# Minibinder mutations against a Vibrio DUF2147 domain-containing protein

The starting design was a 63-residue, four-helix minibinder that lay against its target, a Vibrio DUF2147 domain-containing protein, mainly through helix 1. All structures and binding outcomes here were computed, not measured.

Target sequence: MKIFRTLLCLALSAPSFASIANSDQLVGAWKCSTALPISWLDALSIYSPDGSFTGVASSITETKVHEGNVNFDLFLVGVWSLNGKELTTNISNVEIVPRNLQTKKEIETLKEAVNQPSLLYSVQEVLLLTNDKLRTRSGNGTIDNCVRAISASELRTKSE

Starting binder: NLIAMLEAVLILYVYYTDEELDEIFSDEEKKEELKERIEEVVEEYSADEAEEKIKEIVEELLN

Folding the sequences together gives this model.
């Protein structure tokens, strides 16, 4: 009786990581590609164990009426949480940096458009999360496909 | 959604010249109407539907 109860307690203490495995699997850095209607977005999305989020992205859009592409970098800082399959991201800072002269004119309009508090909150549905793959869907139907670039242990070492 | 709003603004630069956009942006009433209607589109429509809705809005404002 006592031996059985002691073994059961040890078994119960082990599953605590299994009950939060999806959160632990999200931690790290992910290279993501997003199929957007008119643009290509490639990103590195970093989900830290302390709940902080960093996004570094490059956007390229071919125009039909201008000589150049719209090409800019996007830098996001904020926090994340995962509840079941609901991934919530709350951005505290957005930087947009033009990469060519064509984009320099458009960048001020882009900055003005994103300077709205209601846009800094994002909810995505996690469709797939393994050790190596992450797929999410945004409320507008956009799919983000990611492969792991940096493991949780590597991220902890680099941030120290 | 930030990415959805950025995409919506990029649609303007894909399809419309600087002159066409300046016609709207130089008119404060048209500029505010465009901003409000784009915000509604981004919130209410899928990414694929949003492109056509935004183009319809711009065409209305350009007359």
């Amino acid at each position: 009786m006592k031996i059985f109860r002691t073994l059961l307690c040890l078994a119960l203490s082990a599953p605590s990581f299994a009950s939060i495995a999806n959160s632990d699997q999200l931690v790290g850095a992910w290279k993501c590609s997003t199929a957007l209607p008119i643009s290509w977005l490639d990103a590195l999305s970093i989900y830290s164990p302390d709940g902080s989020f960093t996004g570094v992205a490059s956007s390229i859009t071919e125009t039909k009426v201008h000589e150049g592409n719209v090409n800019f970098d996007l830098f996001l800082v904020g926090v994340w949480s995962l509840n079941g399959k609901e991934l919530t991201t709350n951005i505290s800072n957005v930087e947009i940096v033009p990469r060519n002269l064509q984009t320099k004119k458009e960048i001020e309009t882009l900055k003005e458009a994103v300077n709205q508090p209601s846009l800094l909150y994002s909810v995505q549905e996690v469709l797939l999360l393994t050790n190596d793959k992450l797929r999410t869907r945004s409320g507008n139907g956009t799919i983000d496909n990611c492969v792991r670039a940096i493991s949780a242990s590597e991220l902890r070492t680099k941030s120290e | 959604n930030l990415i959805a709003m950025l995409e919506a603004v990029l649609i303007l630069y894909v399809y419309y010249t600087d002159e066409e956009l300046d016609e709207i942006f130089s008119d404060e009433e048209k500029k505010e109407e465009l901003k409000e209607r784009i915000e509604e589109v981004v919130e209410e429509y899928s990414a694929d539907e949003a492109e056509e809705k935004i183009k319809e809005i711009v065409e209305e404002l350009l007359n």

Binder L2, I3, M5, L6, V9 and L10 covered a hydrophobic target surface that included L36, F72, L74, L110, V114 and L119. Binder E7 met the target's L36–S39 loop, and binder residues 13–16 ran along its T63–H66 loop. Each variant was made from the baseline, the best design up to that point, and compared with it. All mutations were in the binder.

1. A4->V + E7->D, both in helix 1. A4 had grazed target N140, while E7 had packed against target L36, P37 and I38 and hydrogen-bonded to S39 and the I38 backbone. The predicted outcome was a loss of binding. V4 rested on N140, but D7 kept only L36 and S39. Aspartate, one carbon shorter, probably could not span the loop.

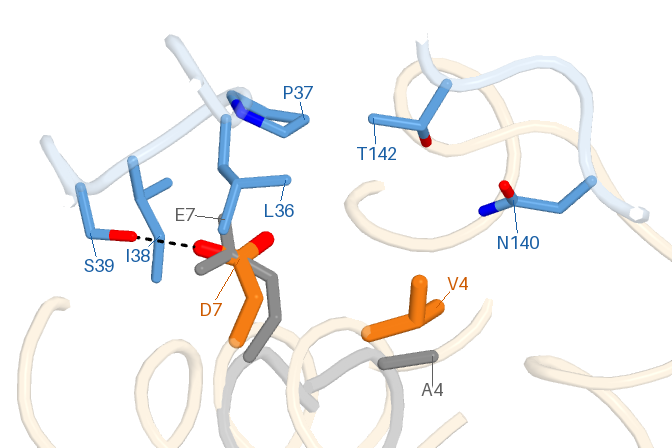
E7->D and A4->V near target L36–S39, N140 and T142, with old side chains gray, new ones orange and target residues blue. These views use one predicted model apiece and draw its polar contacts as dashes; the text goes by what most predictions agree on, which may be fewer bonds.

2. Y16->F + E51->R. Y16, just past helix 1, had made a backbone hydrogen bond to target H66, and E51 in helix 4 had brushed target P37 and I38. Carrying both, the binder was predicted to bind worse. R51 leaned on P37, but F16 lost the H66 bond, perhaps because its backbone shifted.

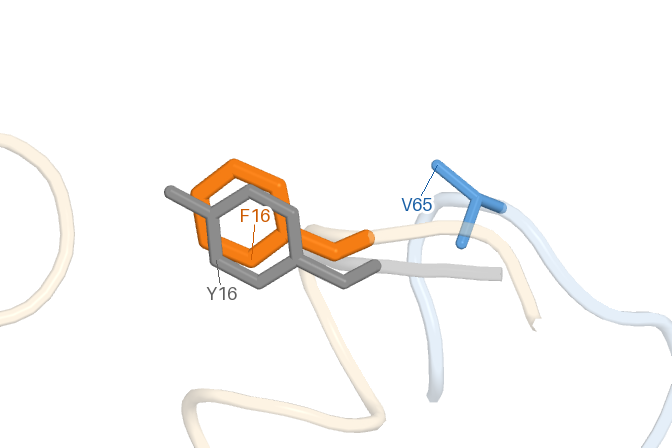
Y16->F beside target V65.

3. V9->I + I11->L. These helix 1 residues had rested on target L110 and I38, respectively. The computed verdict was detrimental. I9 added target A113, L11 kept I38, and binder Y13 gained a hydrogen bond to target E106, so the contacts did not explain the decline.

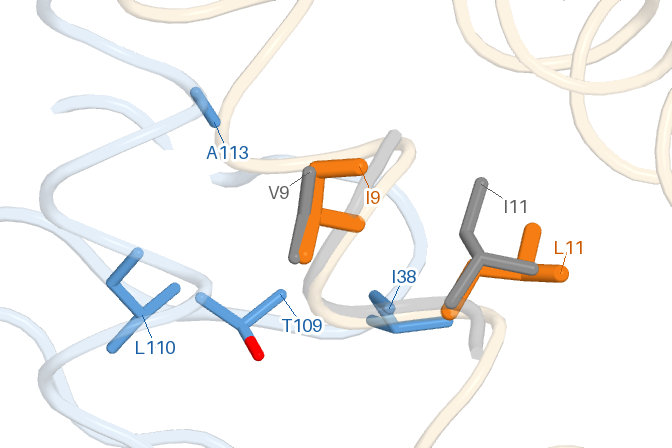
V9->I and I11->L with target I38, T109, L110 and A113.

4. E7->R + D18->E. E7 had gripped the target's L36–S39 loop, and D18 in helix 2 had skimmed target H66 and K105. The pair weakened predicted binding. E18 stayed peripheral, and R7 retained only L36. Arginine donates hydrogen bonds, so it probably could not replace glutamate as an acceptor.

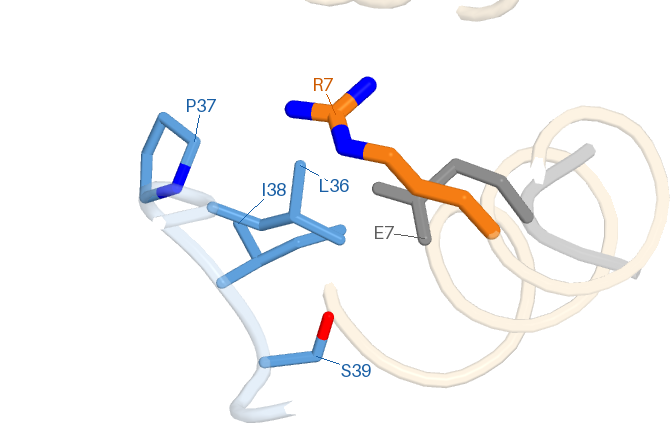
E7->R against target L36, P37, I38 and S39.

5. E7->M + E51->V. Both glutamates had faced target P37 and I38, E7 closely and E51 loosely. In the model, this seemed to hurt binding badly. No reliable pose emerged. Methionine lacks the carboxylate that had bonded to the loop, a plausible cause, though V51 may have contributed.

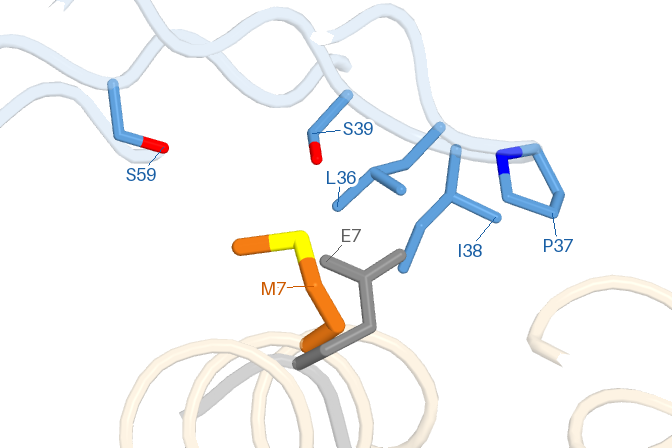
E7->M near target L36–S39 and S59.

6. Y13->I + F25->L. Y13 in helix 1 had packed against target E106 and T109, hydrogen-bonding to T109 and, through its backbone, to H66. F25 in helix 2 had grazed T109. The outcome was no real change in predicted binding, and the baseline stood. I13 kept the H66 bond and lay against target E106 and L110, while L25 made no lasting contact. The T109 bond therefore appeared dispensable.

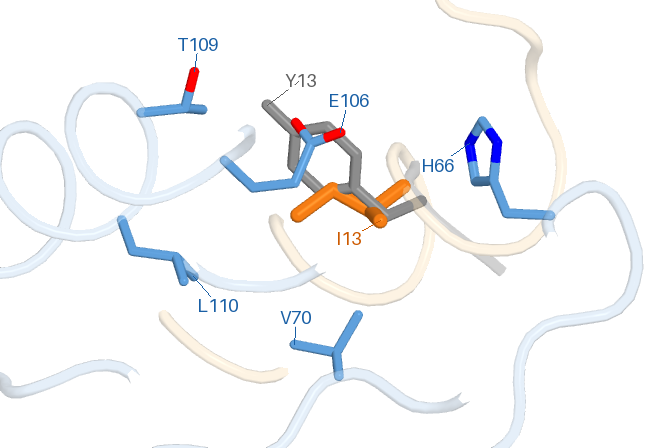
Y13->I among target H66, V70, E106, T109 and L110.

7. I3->V + V14->L. In helix 1, I3 had covered target L36 and L41, and V14 had sat on target T63 and K64, pairing backbones with K64. With these mutations, the binder was expected to bind far worse. It could not be placed with confidence. Valine may have underfilled one site, or leucine crowded the other.

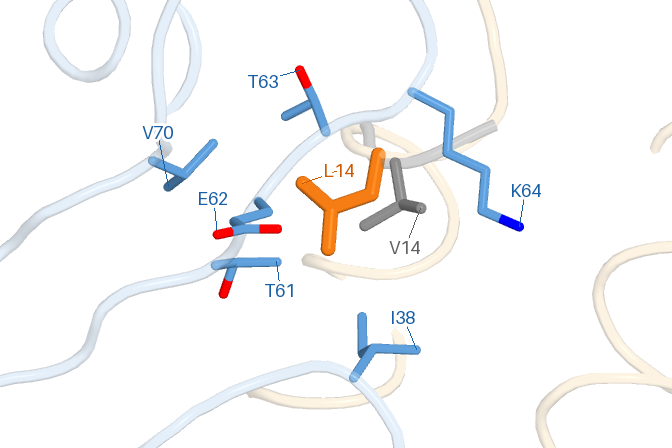
V14->L overlaid on the earlier design's pose, with target I38, T61–K64 and V70.

8. Y13->M + Y16->W. Both tyrosines had made backbone hydrogen bonds to target H66, and Y13 had also contacted target E106 and T109. Modelling judged the variant detrimental. M13 spread over target V70, E106, T109 and L110, while W16 only brushed V65. Both H66 bonds vanished, and the extra packing apparently did not compensate.

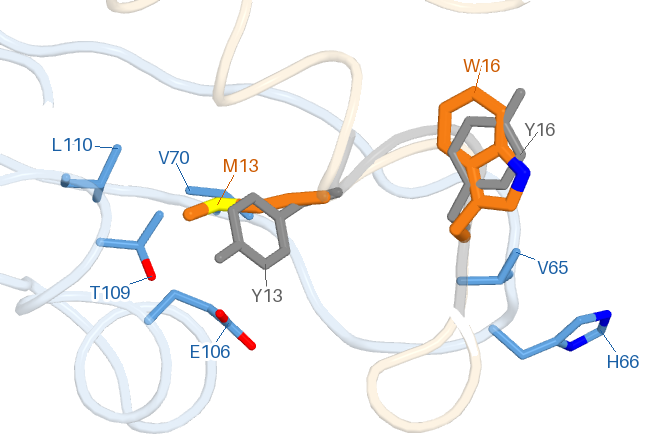
Y13->M and Y16->W with target V65, H66, V70, E106, T109 and L110.

9. D22->T + E51->T. D22 in helix 2 had had no consistent target contact, and E51 had lightly touched target P37 and I38. The mutations left the binder much weaker in prediction. Neither threonine engaged the target appreciably, and the hydrogen bond to target H66 passed from binder Y16 to D18. These small shifts hardly explained the drop, though two β-branched residues may have strained their helices.

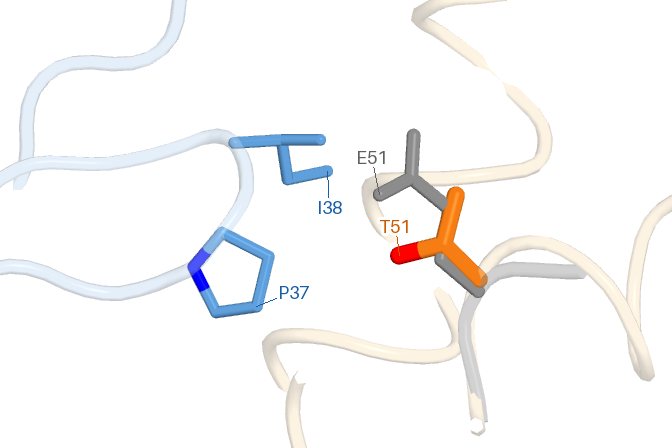
E51->T beside target P37 and I38.

10. L2->I + E39->M. L2, early in helix 1, had packed against target L76, V94 and V114 and paired backbones with L119. E39 in helix 3 had hydrogen-bonded to target Q116. The pair seemed to help predicted binding and became the baseline. I2 kept the backbone bond and contacted target I91, V114, L119 and L120. M39 lay across Q116 and L119, and binder K35 gained a salt bridge to target E112. Better hydrophobic cover around L119 was a likely reason, though neither mutation was tried alone.

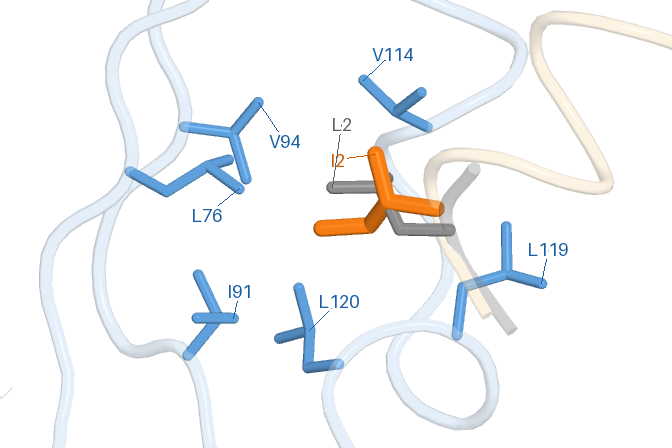
L2->I among target L76, I91, V94, V114, L119 and L120.

11. N1->P + L6->F. The N-terminal N1 had made a backbone hydrogen bond with target L119, and L6 in helix 1 had nestled among target F72, L74, L110 and V114. The computed outcome was a large loss of binding. P1 traded its bond for packing on target L119, Y121 and S122, and F6 additionally reached I96. Binder I2, I3 and Y16 each lost a contact, suggesting that the bulkier ring or the altered terminus displaced the helix.

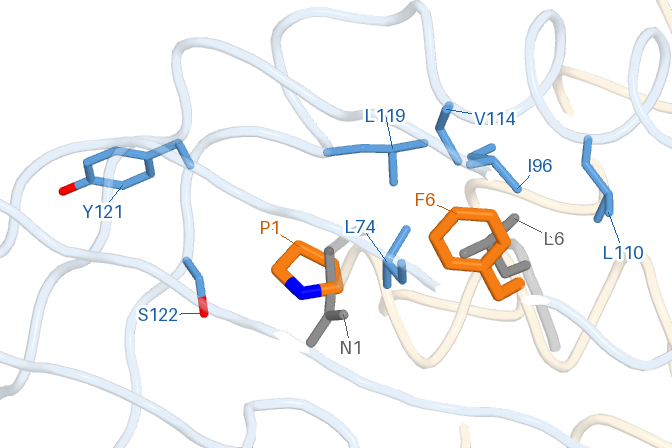
L6->F and N1->P with target L74, I96, L110, V114, L119, Y121 and S122.

12. I11->D + D48->S. I11 had rested on target I38, and D48 in helix 4 had grazed target P37. So mutated, the binder was predicted to bind far worse. The new residues kept those neighbors, but binder I3 lost target L36, E7 lost P37, and the backbone bond to N140 moved from binder A47 to Y45. A charge against nonpolar I38, close to the binder's acidic E7, was probably unfavorable.

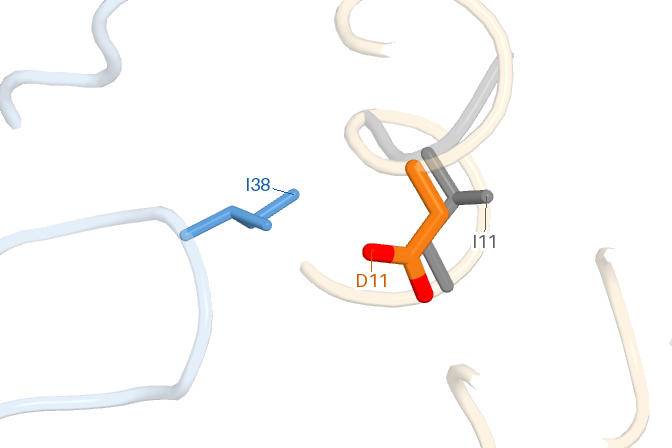
I11->D against target I38.

13. Y16->N + Y45->H. Of these loop residues, Y16 had bonded through its backbone to target H66 and Y45 had brushed target N140. The predicted verdict was strongly detrimental. The model settled on no dependable pose, leaving the cause unclear. Either tyrosine might have supported the binder's own fold.

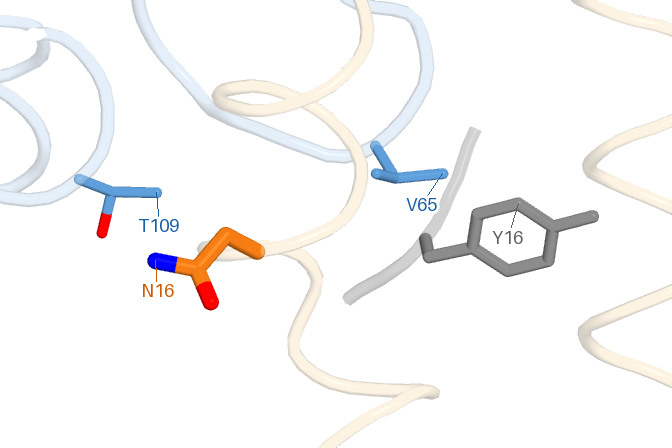
Y16->N overlaid on the earlier design's pose, near target V65 and T109.

14. L10->M + Y15->L. In helix 1, L10 had packed against target T61, V70 and F72, and Y15 against target K64. Together they made the binder much less potent in the model. M10 lost T61, and L15 left K64 but made a backbone bond to target H66. Binder Y13 and V14 lost their backbone bonds to H66 and K64, suggesting that the helix end had slipped along the loop.

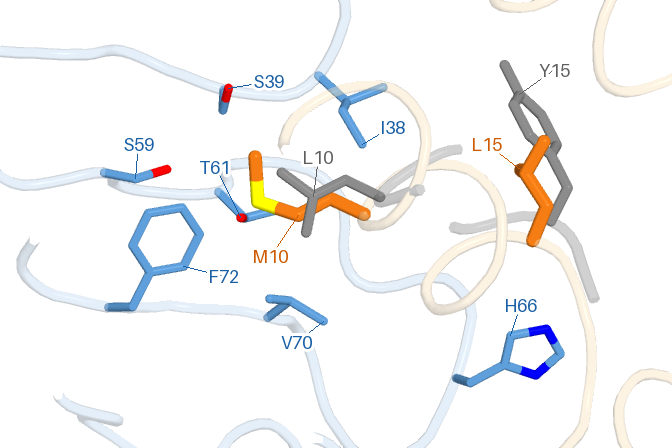
L10->M and Y15->L with target I38, S39, S59, T61, H66, V70 and F72.

15. I11->T + S46->P. I11 had sat on target I38, and S46, in the loop before helix 4, had skimmed target N140. This appeared to improve predicted binding, and the variant became the baseline. T11 only grazed I38, while P46 settled on target G141. Binder N1 and E7 gained hydrogen bonds to target S138 and the S39 backbone, respectively, although a few packing contacts were lost. Proline may have stiffened the loop, or the small, neutral threonine may have let E7 seat better.

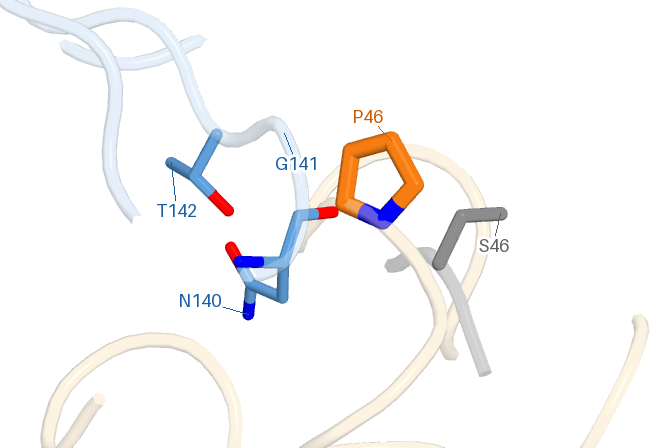
S46->P beside target N140, G141 and T142.

16. L6->I + E43->I. L6 had contacted target F72 and V114, and E43 in helix 3 had brushed target S118 and N140. The result was a loss of predicted binding. I6 added target L74 and L110 and I43 stayed marginal, but binder N1, Y13 and P46 lost their links to target S138, E106 and G141. As with F6, a differently shaped side chain may have nudged the binder aside despite touching more of the target.

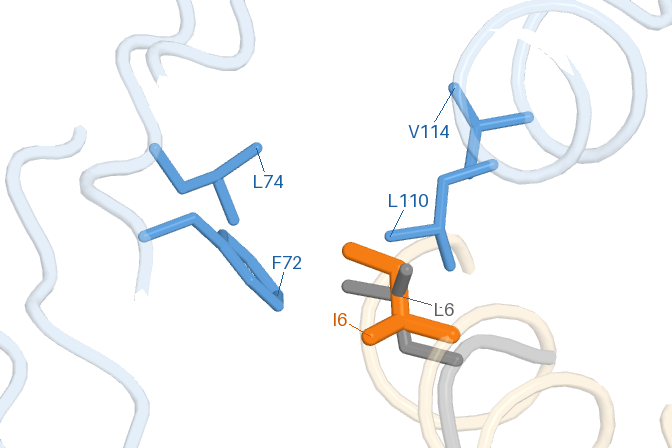
L6->I among target F72, L74, L110 and V114.

The best design was variant 15, carrying L2->I + I11->T + E39->M + S46->P. Its modelled interface was confident, and its predicted binding was far better than that of the starting design.

Final binder: NIIAMLEAVLTLYVYYTDEELDEIFSDEEKKEELKERIMEVVEEYPADEAEEKIKEIVEELLN

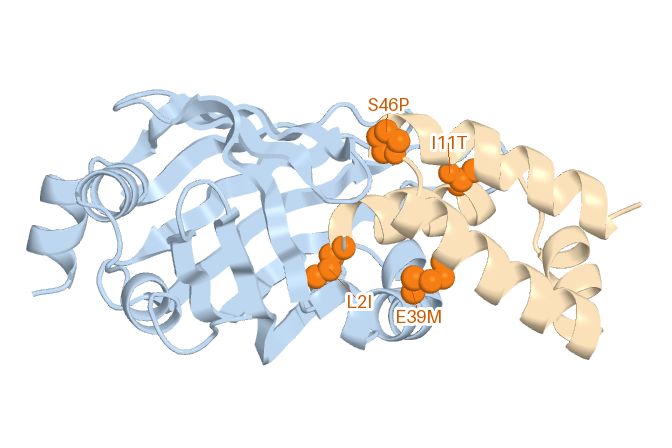
The final complex, with the target pale blue, the binder pale orange and side chains that differ from the start as orange spheres.

Because mutations came in pairs, preferences at single positions remained inferences. The predictions favored a helix 1 with aliphatic side chains on the target's hydrophobic surface: I2, I3, M5, L6, L10 and V14. They favored glutamate at binder position 7 for hydrogen bonds to target I38 and S39, and intact backbone bonds to target K64 and H66. Binder position 13 tolerated isoleucine in place of tyrosine. At the edges, the best design had nonpolar M39 over target L119, small and neutral T11 beside target I38, and P46 on target G141.

The predictions disfavored every variant that replaced binder E7, L6, Y16 or E51, as well as the one that put a negative charge at position 11. Added packing was a poor guide when it came at the cost of hydrogen bonds to the target's loops.